# Shaping a minibinder for dephospho-CoA kinase

The target is dephospho-CoA kinase, or possibly one domain of it, the enzyme that completes coenzyme A synthesis.

Target sequence: MIICVCGMIGAGKSLYCKGKNGIVSDCDELGDKEKQLDFTLENELKSENIYHITCYPTQKEREIFKNMDVKYIWINTTYSQCRNNILRRGRERDLKNMVAVLQRNEDILNRYLHSEIRFEVIDIFQTNERW

Starting binder, 92 residues: DDDDDKDDDDDDDEQLKAFYYFIEEILEEAEKGNEKDIKKLHKELIAMAEYLIEMVSNPESRKKVKKIYKELKSIDTLDPDNLEKLLDILEQ

The site is a helical stretch of the target from Tyr79 to Glu106, mixing hydrophobic, polar and charged side chains. All structures and binding effects here are model predictions, so experiments might show something different. Each variant edits the best design so far and is compared with it, beginning with the starting binder, which has no reliable bound pose.

## The binder's first and second helices

Does the binder bind the target better with D11Q/A18G/M48L/M55E?

Prediction: Yes, better, and all four edits are kept. In the first helix, Gly18 grazes target Leu87, Leu95 and Met98, while Gln11 makes no lasting contact. In the second, Leu48 rests against target Arg83 and Glu55 brushes Arg88. Glycine may let the helix approach more closely, and glutamate suits a nearby arginine, but no edit can be credited alone.

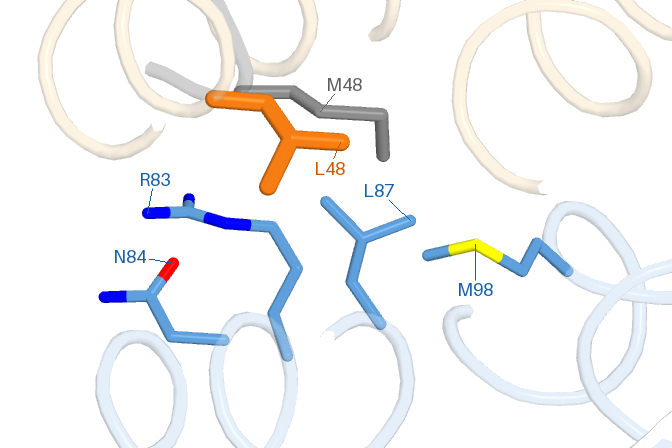
M48L beside target Arg83, Asn84, Leu87 and Met98, with the old side chain gray, the new one orange and target residues blue. Here and below, any dashes link polar atoms that lie close in one sampled model; some don't hold up in repeat predictions, and the text doesn't count them.

Is K17R/Y21L affinity-enhancing, affinity-reducing or affinity-neutral?

Prediction: Affinity-enhancing, and both edits stay. Binder Lys17 had no stable partner, whereas Arg17 forms a salt bridge with target Glu92, despite the like charge of target Lys96 nearby. Tyr21 lay against target Leu95 and Lys96, which the smaller Leu21 only skims. The pose also shifts: binder Glu44 gains contact with target Leu102, and binder Glu25 loses a hydrogen bond to the target's Asn97 backbone. The benefit could come from this repositioning, the salt bridge or both.

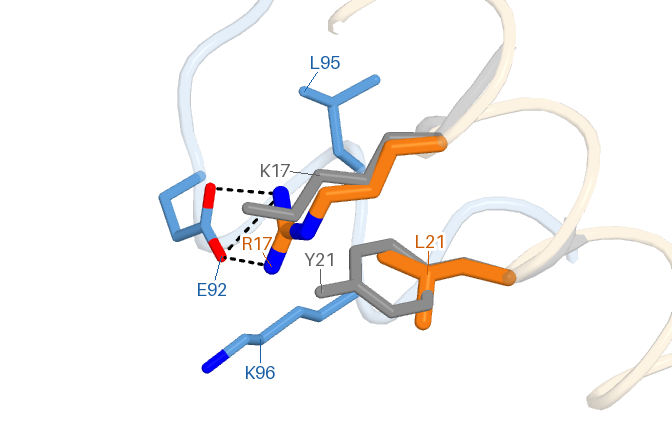
Y21L and K17R with target Glu92, Leu95 and Lys96.

Does Q11W/R17N hurt or help binding to the target?

Prediction: It hurts greatly, and the pair is dropped. In the best design so far, binder Gln11 hydrogen-bonds to the target's Arg88 backbone and Arg17 pairs with target Glu92. Tryptophan may be too bulky to replace the glutamine, and neutral asparagine cannot form a salt bridge. The variant has no dependable pose, so these explanations remain tentative.

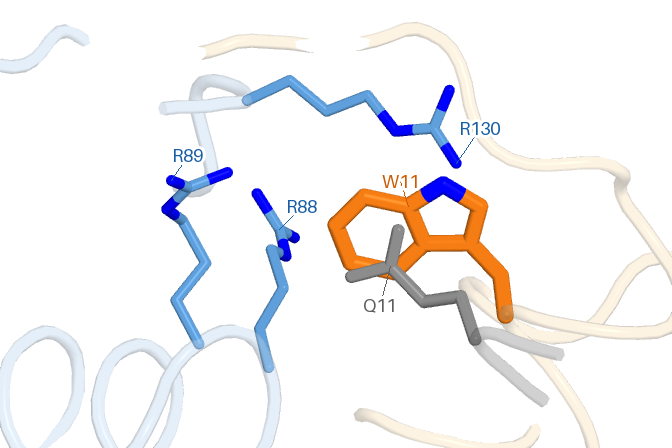
Q11W near target Arg88, Arg89 and Arg130.

Would E25Q help or hurt the interaction?

Prediction: It would help, and it is carried forward. Binder Glu25 lay against target Asn97 and Val99 and hydrogen-bonded to the backbone of Met98 and Val99. Gln25 keeps those bonds, adds one to the target's Leu95 backbone, and rests against Lys96 and Asn97. A glutamate carboxylate only accepts hydrogen bonds, while a glutamine amide also donates them. That probably suits a stretch of backbone offering both NH and carbonyl groups.

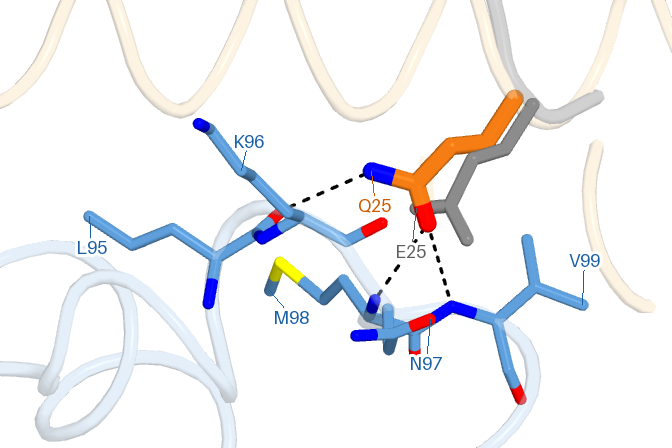
E25Q alongside target Leu95, Lys96, Asn97, Met98 and Val99.

## Around the target's Arg83 and Met98

What is the likely effect of F22L/A47Q/E55A?

Prediction: Likely a large loss in binding, so none is kept. The ring of binder Phe22 covered target Met98, Val99 and Leu102, but Leu22 only grazes the first two. Ala55 gives up the salt bridge that Glu55 now makes with target Arg88. Binder Gln15 and Gln25 also lose packing against target Leu87 and Lys96, respectively. Gln47 hydrogen-bonds to target Arg83, which alanine hardly reached, but this apparently cannot offset the losses.

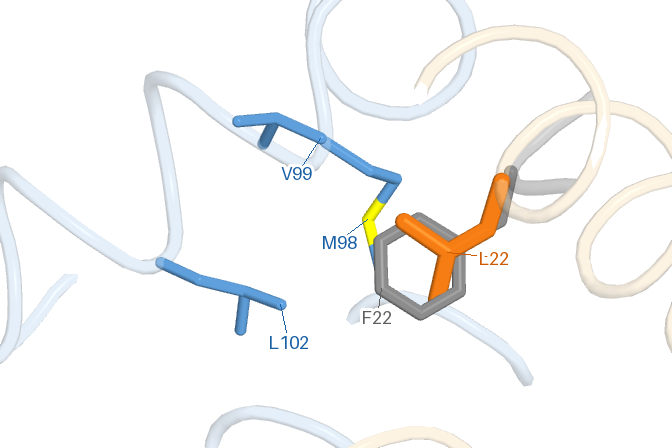
F22L facing target Met98, Val99 and Leu102.

After K43M/E44H/A47G, does the binder bind more or less avidly?

Prediction: More avidly, it seems, and all three edits are adopted. In the second helix, His44 keeps Glu44's hydrogen bond to target Tyr79 and its packing on Tyr79 and Leu102. It lies against target Arg83 in place of forming a salt bridge. Gly47 lightly touches target Arg83 and now Asn84, while position 43 has no steady partner either way. Binder Leu48 gains contact with target Leu87, though Gln25 slips off target Lys96. A flat ring and a smaller neighbour may let the helix sit more snugly.

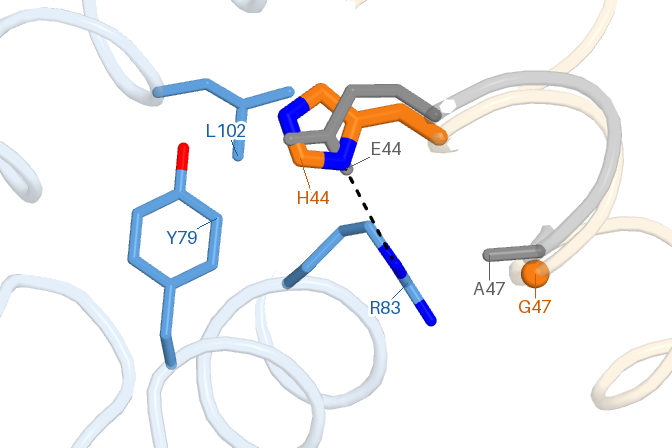
E44H and A47G with target Tyr79, Arg83 and Leu102.

Does the binder bind better with R17K/L48F/E55T?

Prediction: No, worse, and the edits are discarded. Binder Lys17 and Thr55 lose the salt bridges to target Glu92 and Arg88, respectively. Phe48 meets the same target residues as Leu48: Arg83, Leu87 and Met98. The lost charge pairs are the visible change, but this variant cannot separate them from the effect of the larger ring.

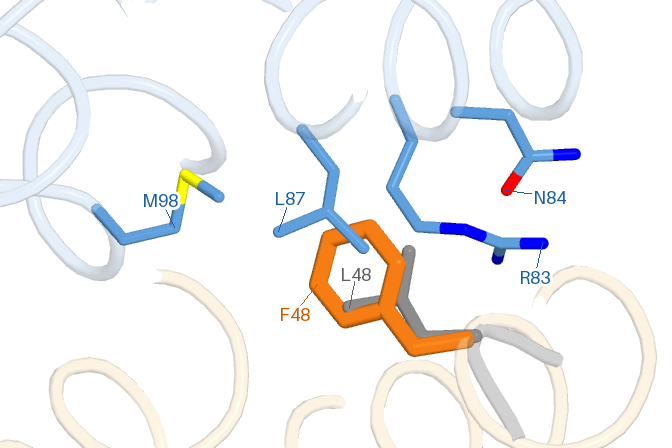
L48F among target Arg83, Asn84, Leu87 and Met98.

Does K6M/F22D/K40E/G47D enhance affinity, reduce it or leave it alone?

Prediction: It sharply reduces affinity, leaving no reliable pose, and is rejected. Binder Asp22 puts a charge where phenylalanine covered the target's hydrophobic Met98, Val99 and Leu102. Glu40 replaces a lysine that paired with target Glu106, plausibly turning attraction into repulsion. Asp47 adds a side chain beside target Arg83 and Asn84, while Lys6, in a binder loop, had no contact to lose. Several causes are therefore possible.

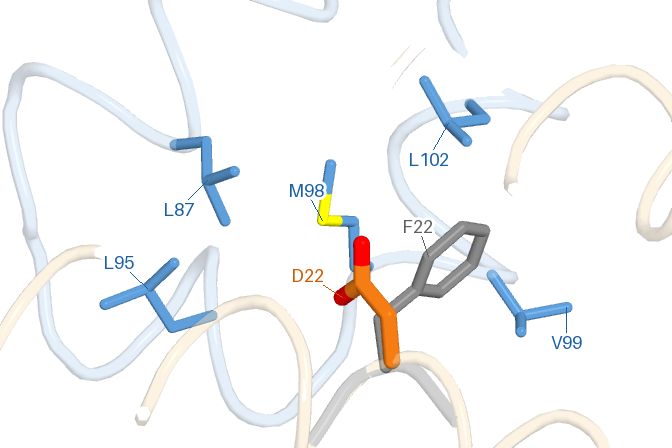
F22D, overlaid on the earlier design's pose, with target Leu87, Leu95, Met98, Val99 and Leu102.

Does Q15F/K40Q/G47K/L48H hurt or help binding?

Prediction: It hurts badly, again with no trustworthy pose, and nothing is kept. Binder Phe15 replaces a glutamine lying against target Leu87 and Arg88, and Gln40 removes the charge that paired with target Glu106. Lys47 would bring a long, positive side chain close to target Arg83. His48 is more polar than the leucine that nestled against target Leu87 and Met98. Their separate contributions are unknown.

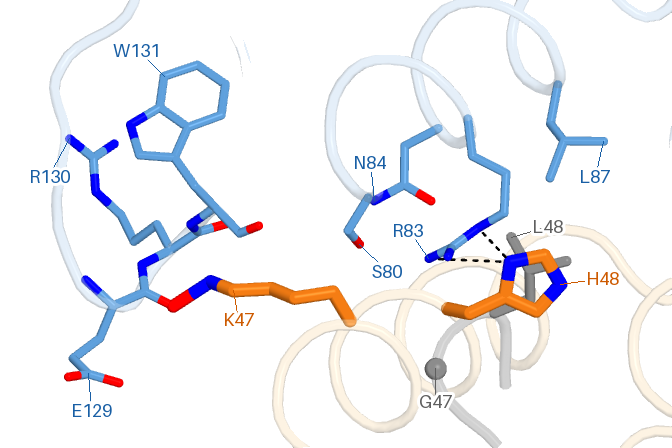
L48H and G47K near target Ser80, Arg83, Asn84, Leu87 and Trp131.

Would L48F alone help or hurt the interaction?

Prediction: It would hurt, so binder Leu48 stays. Both side chains contact target Arg83, Leu87 and Met98, so the contacts do not explain the loss. The rigid ring may fit this space less comfortably than branched leucine. This edit could also account for the decline with R17K/L48F/E55T.

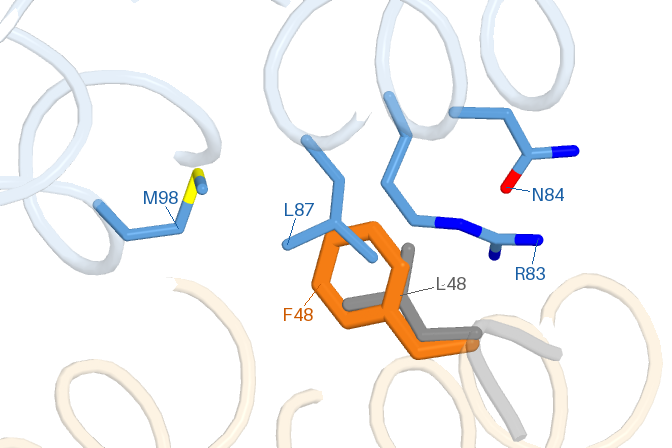
L48F on its own, with target Arg83, Asn84, Leu87 and Met98.

## The binder's loops and helices

What is the likely effect of D4Q?

Prediction: Likely no real change, and it is not adopted. Neither side chain in this binder loop holds on to the target. Binder Gln25 regains contact with target Lys96, without evident benefit.

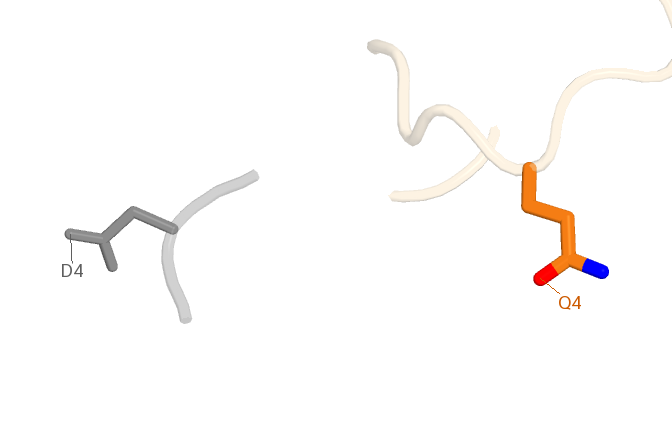
D4Q, with the old binder overlaid on the new pose and no target residue close enough to draw.

After D5E/E14I/I23V, is binding more or less avid?

Prediction: Apparently neither, so the best design so far stands. Binder positions 5 and 23 have no steady target contact before or after. Ile14 brushes target Gly90 and Leu95, where glutamate had no lasting partner, but such glancing contact probably buries little surface.

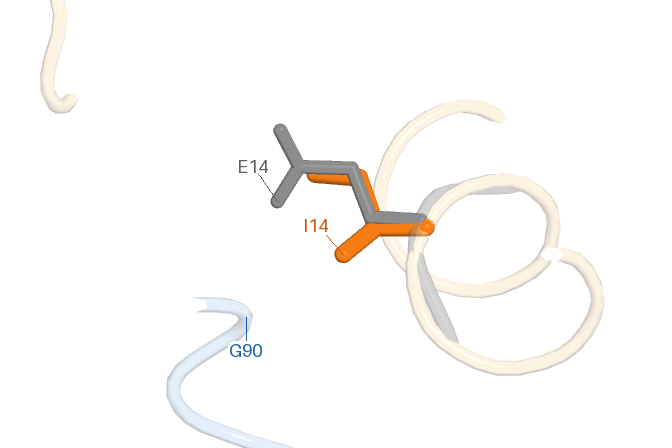
E14I near target Gly90.

Does the binder bind better with L27Y/D81P?

Prediction: No, about the same, and neither edit is kept. These positions, in the binder's first and fourth helices, engage the target with neither the old nor the new side chains. Binder Gln25 again picks up target Lys96, to no clear effect.

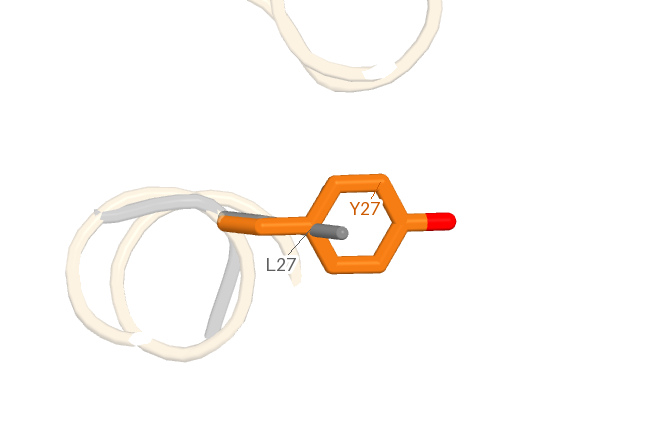
L27Y, with no target residue close enough to draw.

Is Q15F/D37T affinity-enhancing, affinity-reducing or affinity-neutral?

Prediction: Affinity-neutral, and the pair is set aside. Binder Phe15 lies against target Leu87 and Arg88 just as glutamine did, and Thr37, like aspartate, only skims target Gln103. Binder Gln25 trades its hydrogen bond to the target's Lys96 backbone for packing on that residue. Phe15 seems tolerated, which points to the other edits in the large loss with Q15F/K40Q/G47K/L48H.

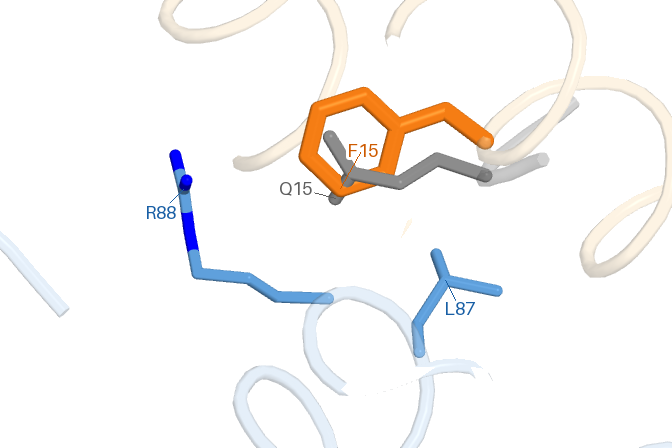
Q15F against target Leu87 and Arg88.

Does R17K alone hurt or help binding?

Prediction: Neither, and binder Arg17 remains. Lysine loses the salt bridge to target Glu92 at no apparent cost, perhaps because water competes for such charge pairs. This suggests that the gain from K17R/Y21L owed more to Leu21 and the shifted pose.

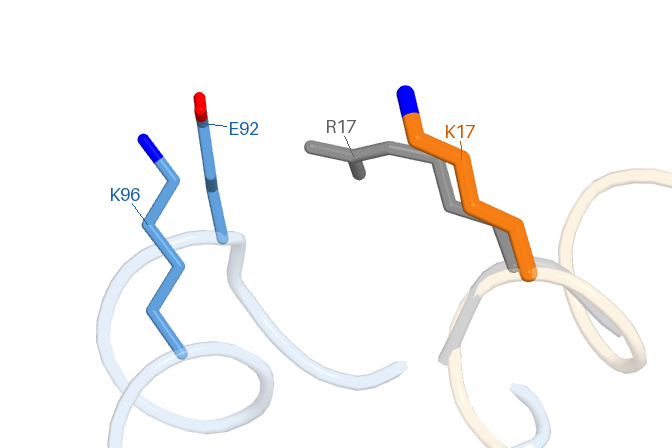
R17K with target Glu92 and Lys96.

Would T77S help or hurt the interaction?

Prediction: Neither, really, so it is not kept. Removing a methyl group in this binder loop changes a side chain with no steady target contact. Packing between binder Gln25 and target Lys96 returns, again without consequence.

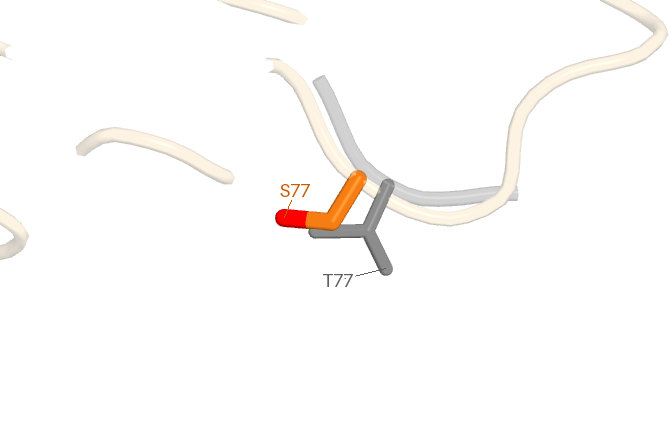
T77S, with no target residue near enough to show.

What is the likely effect of E14A/Q25E/L41M?

Prediction: Likely a loss in binding, and the edits are dropped. Binder position 14 has no steady partner either way, and Met41 rests on target Val99 as leucine did. Glu25 keeps the hydrogen bonds to the target's Met98 and Val99 backbone but loses those to Leu95 and Lys96. Since E25Q helped on its own, losing the amide is the most probable cause.

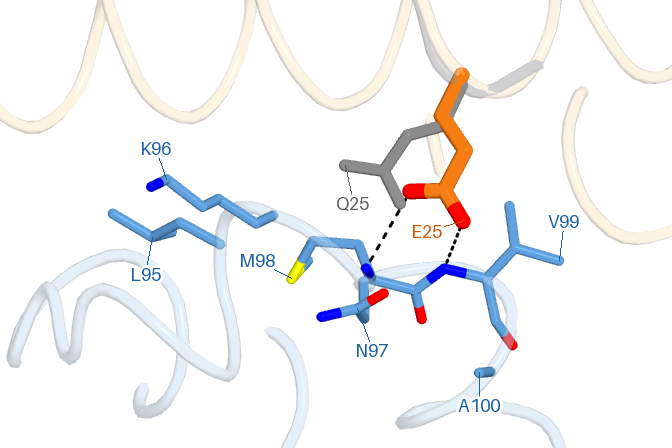
Q25E alongside the target stretch from Leu95 to Ala100.

## The whole interface

The best design overall is the one reached with K43M/E44H/A47G. It carries D11Q/K17R/A18G/Y21L/E25Q/K43M/E44H/A47G/M48L/M55E, has a confidently modelled interface, and is predicted to bind far better than the start.

Final binder: DDDDDKDDDDQDDEQLRGFYLFIEQILEEAEKGNEKDIKKLHMHLIGLAEYLIEEVSNPESRKKVKKIYKELKSIDTLDPDNLEKLLDILEQ

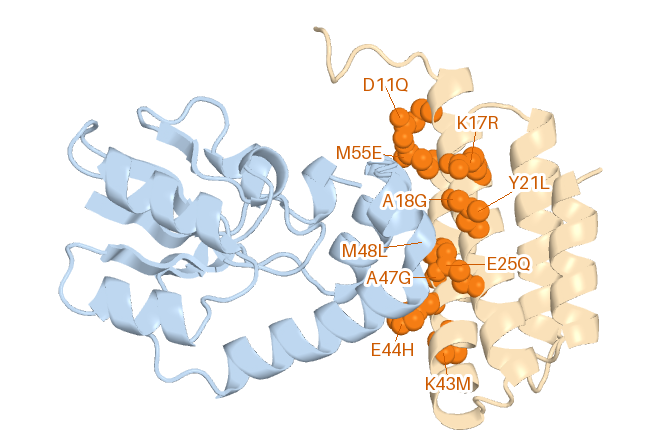
The final complex, with the target pale blue, the binder pale orange and side chains that differ from the start as orange spheres.

The predictions favor a hydrophobic centre on the binder: Phe22 over target Met98, Val99 and Leu102, and Leu48 against target Arg83, Leu87 and Met98. Binder Leu41 adds packing on target Val99, as Tyr51 and Leu52 do on target Leu87. They also favor an amide at binder position 25, bonding to the target backbone from Leu95 to Val99. Single edits directly support Gln25 and Leu48.

Evidence for the rest comes from grouped edits. It favors binder His44 beside target Tyr79 and Arg83, glycine at 18 and 47, and leucine at 21. Around the edge, binder Gln11 and Glu55 engage target Arg88, and binder Lys40 pairs with target Glu106. Position 17 accepts arginine or lysine, and position 15 appears to accept glutamine or phenylalanine.

The predictions argue against phenylalanine at 48 and glutamate at 25. Less certainly, they disfavor a smaller or charged residue at 22, great bulk at 11, long or charged side chains at 47, and losing the charges at 40 and 55. Edits confined to positions with little or no target contact bring no predicted gain.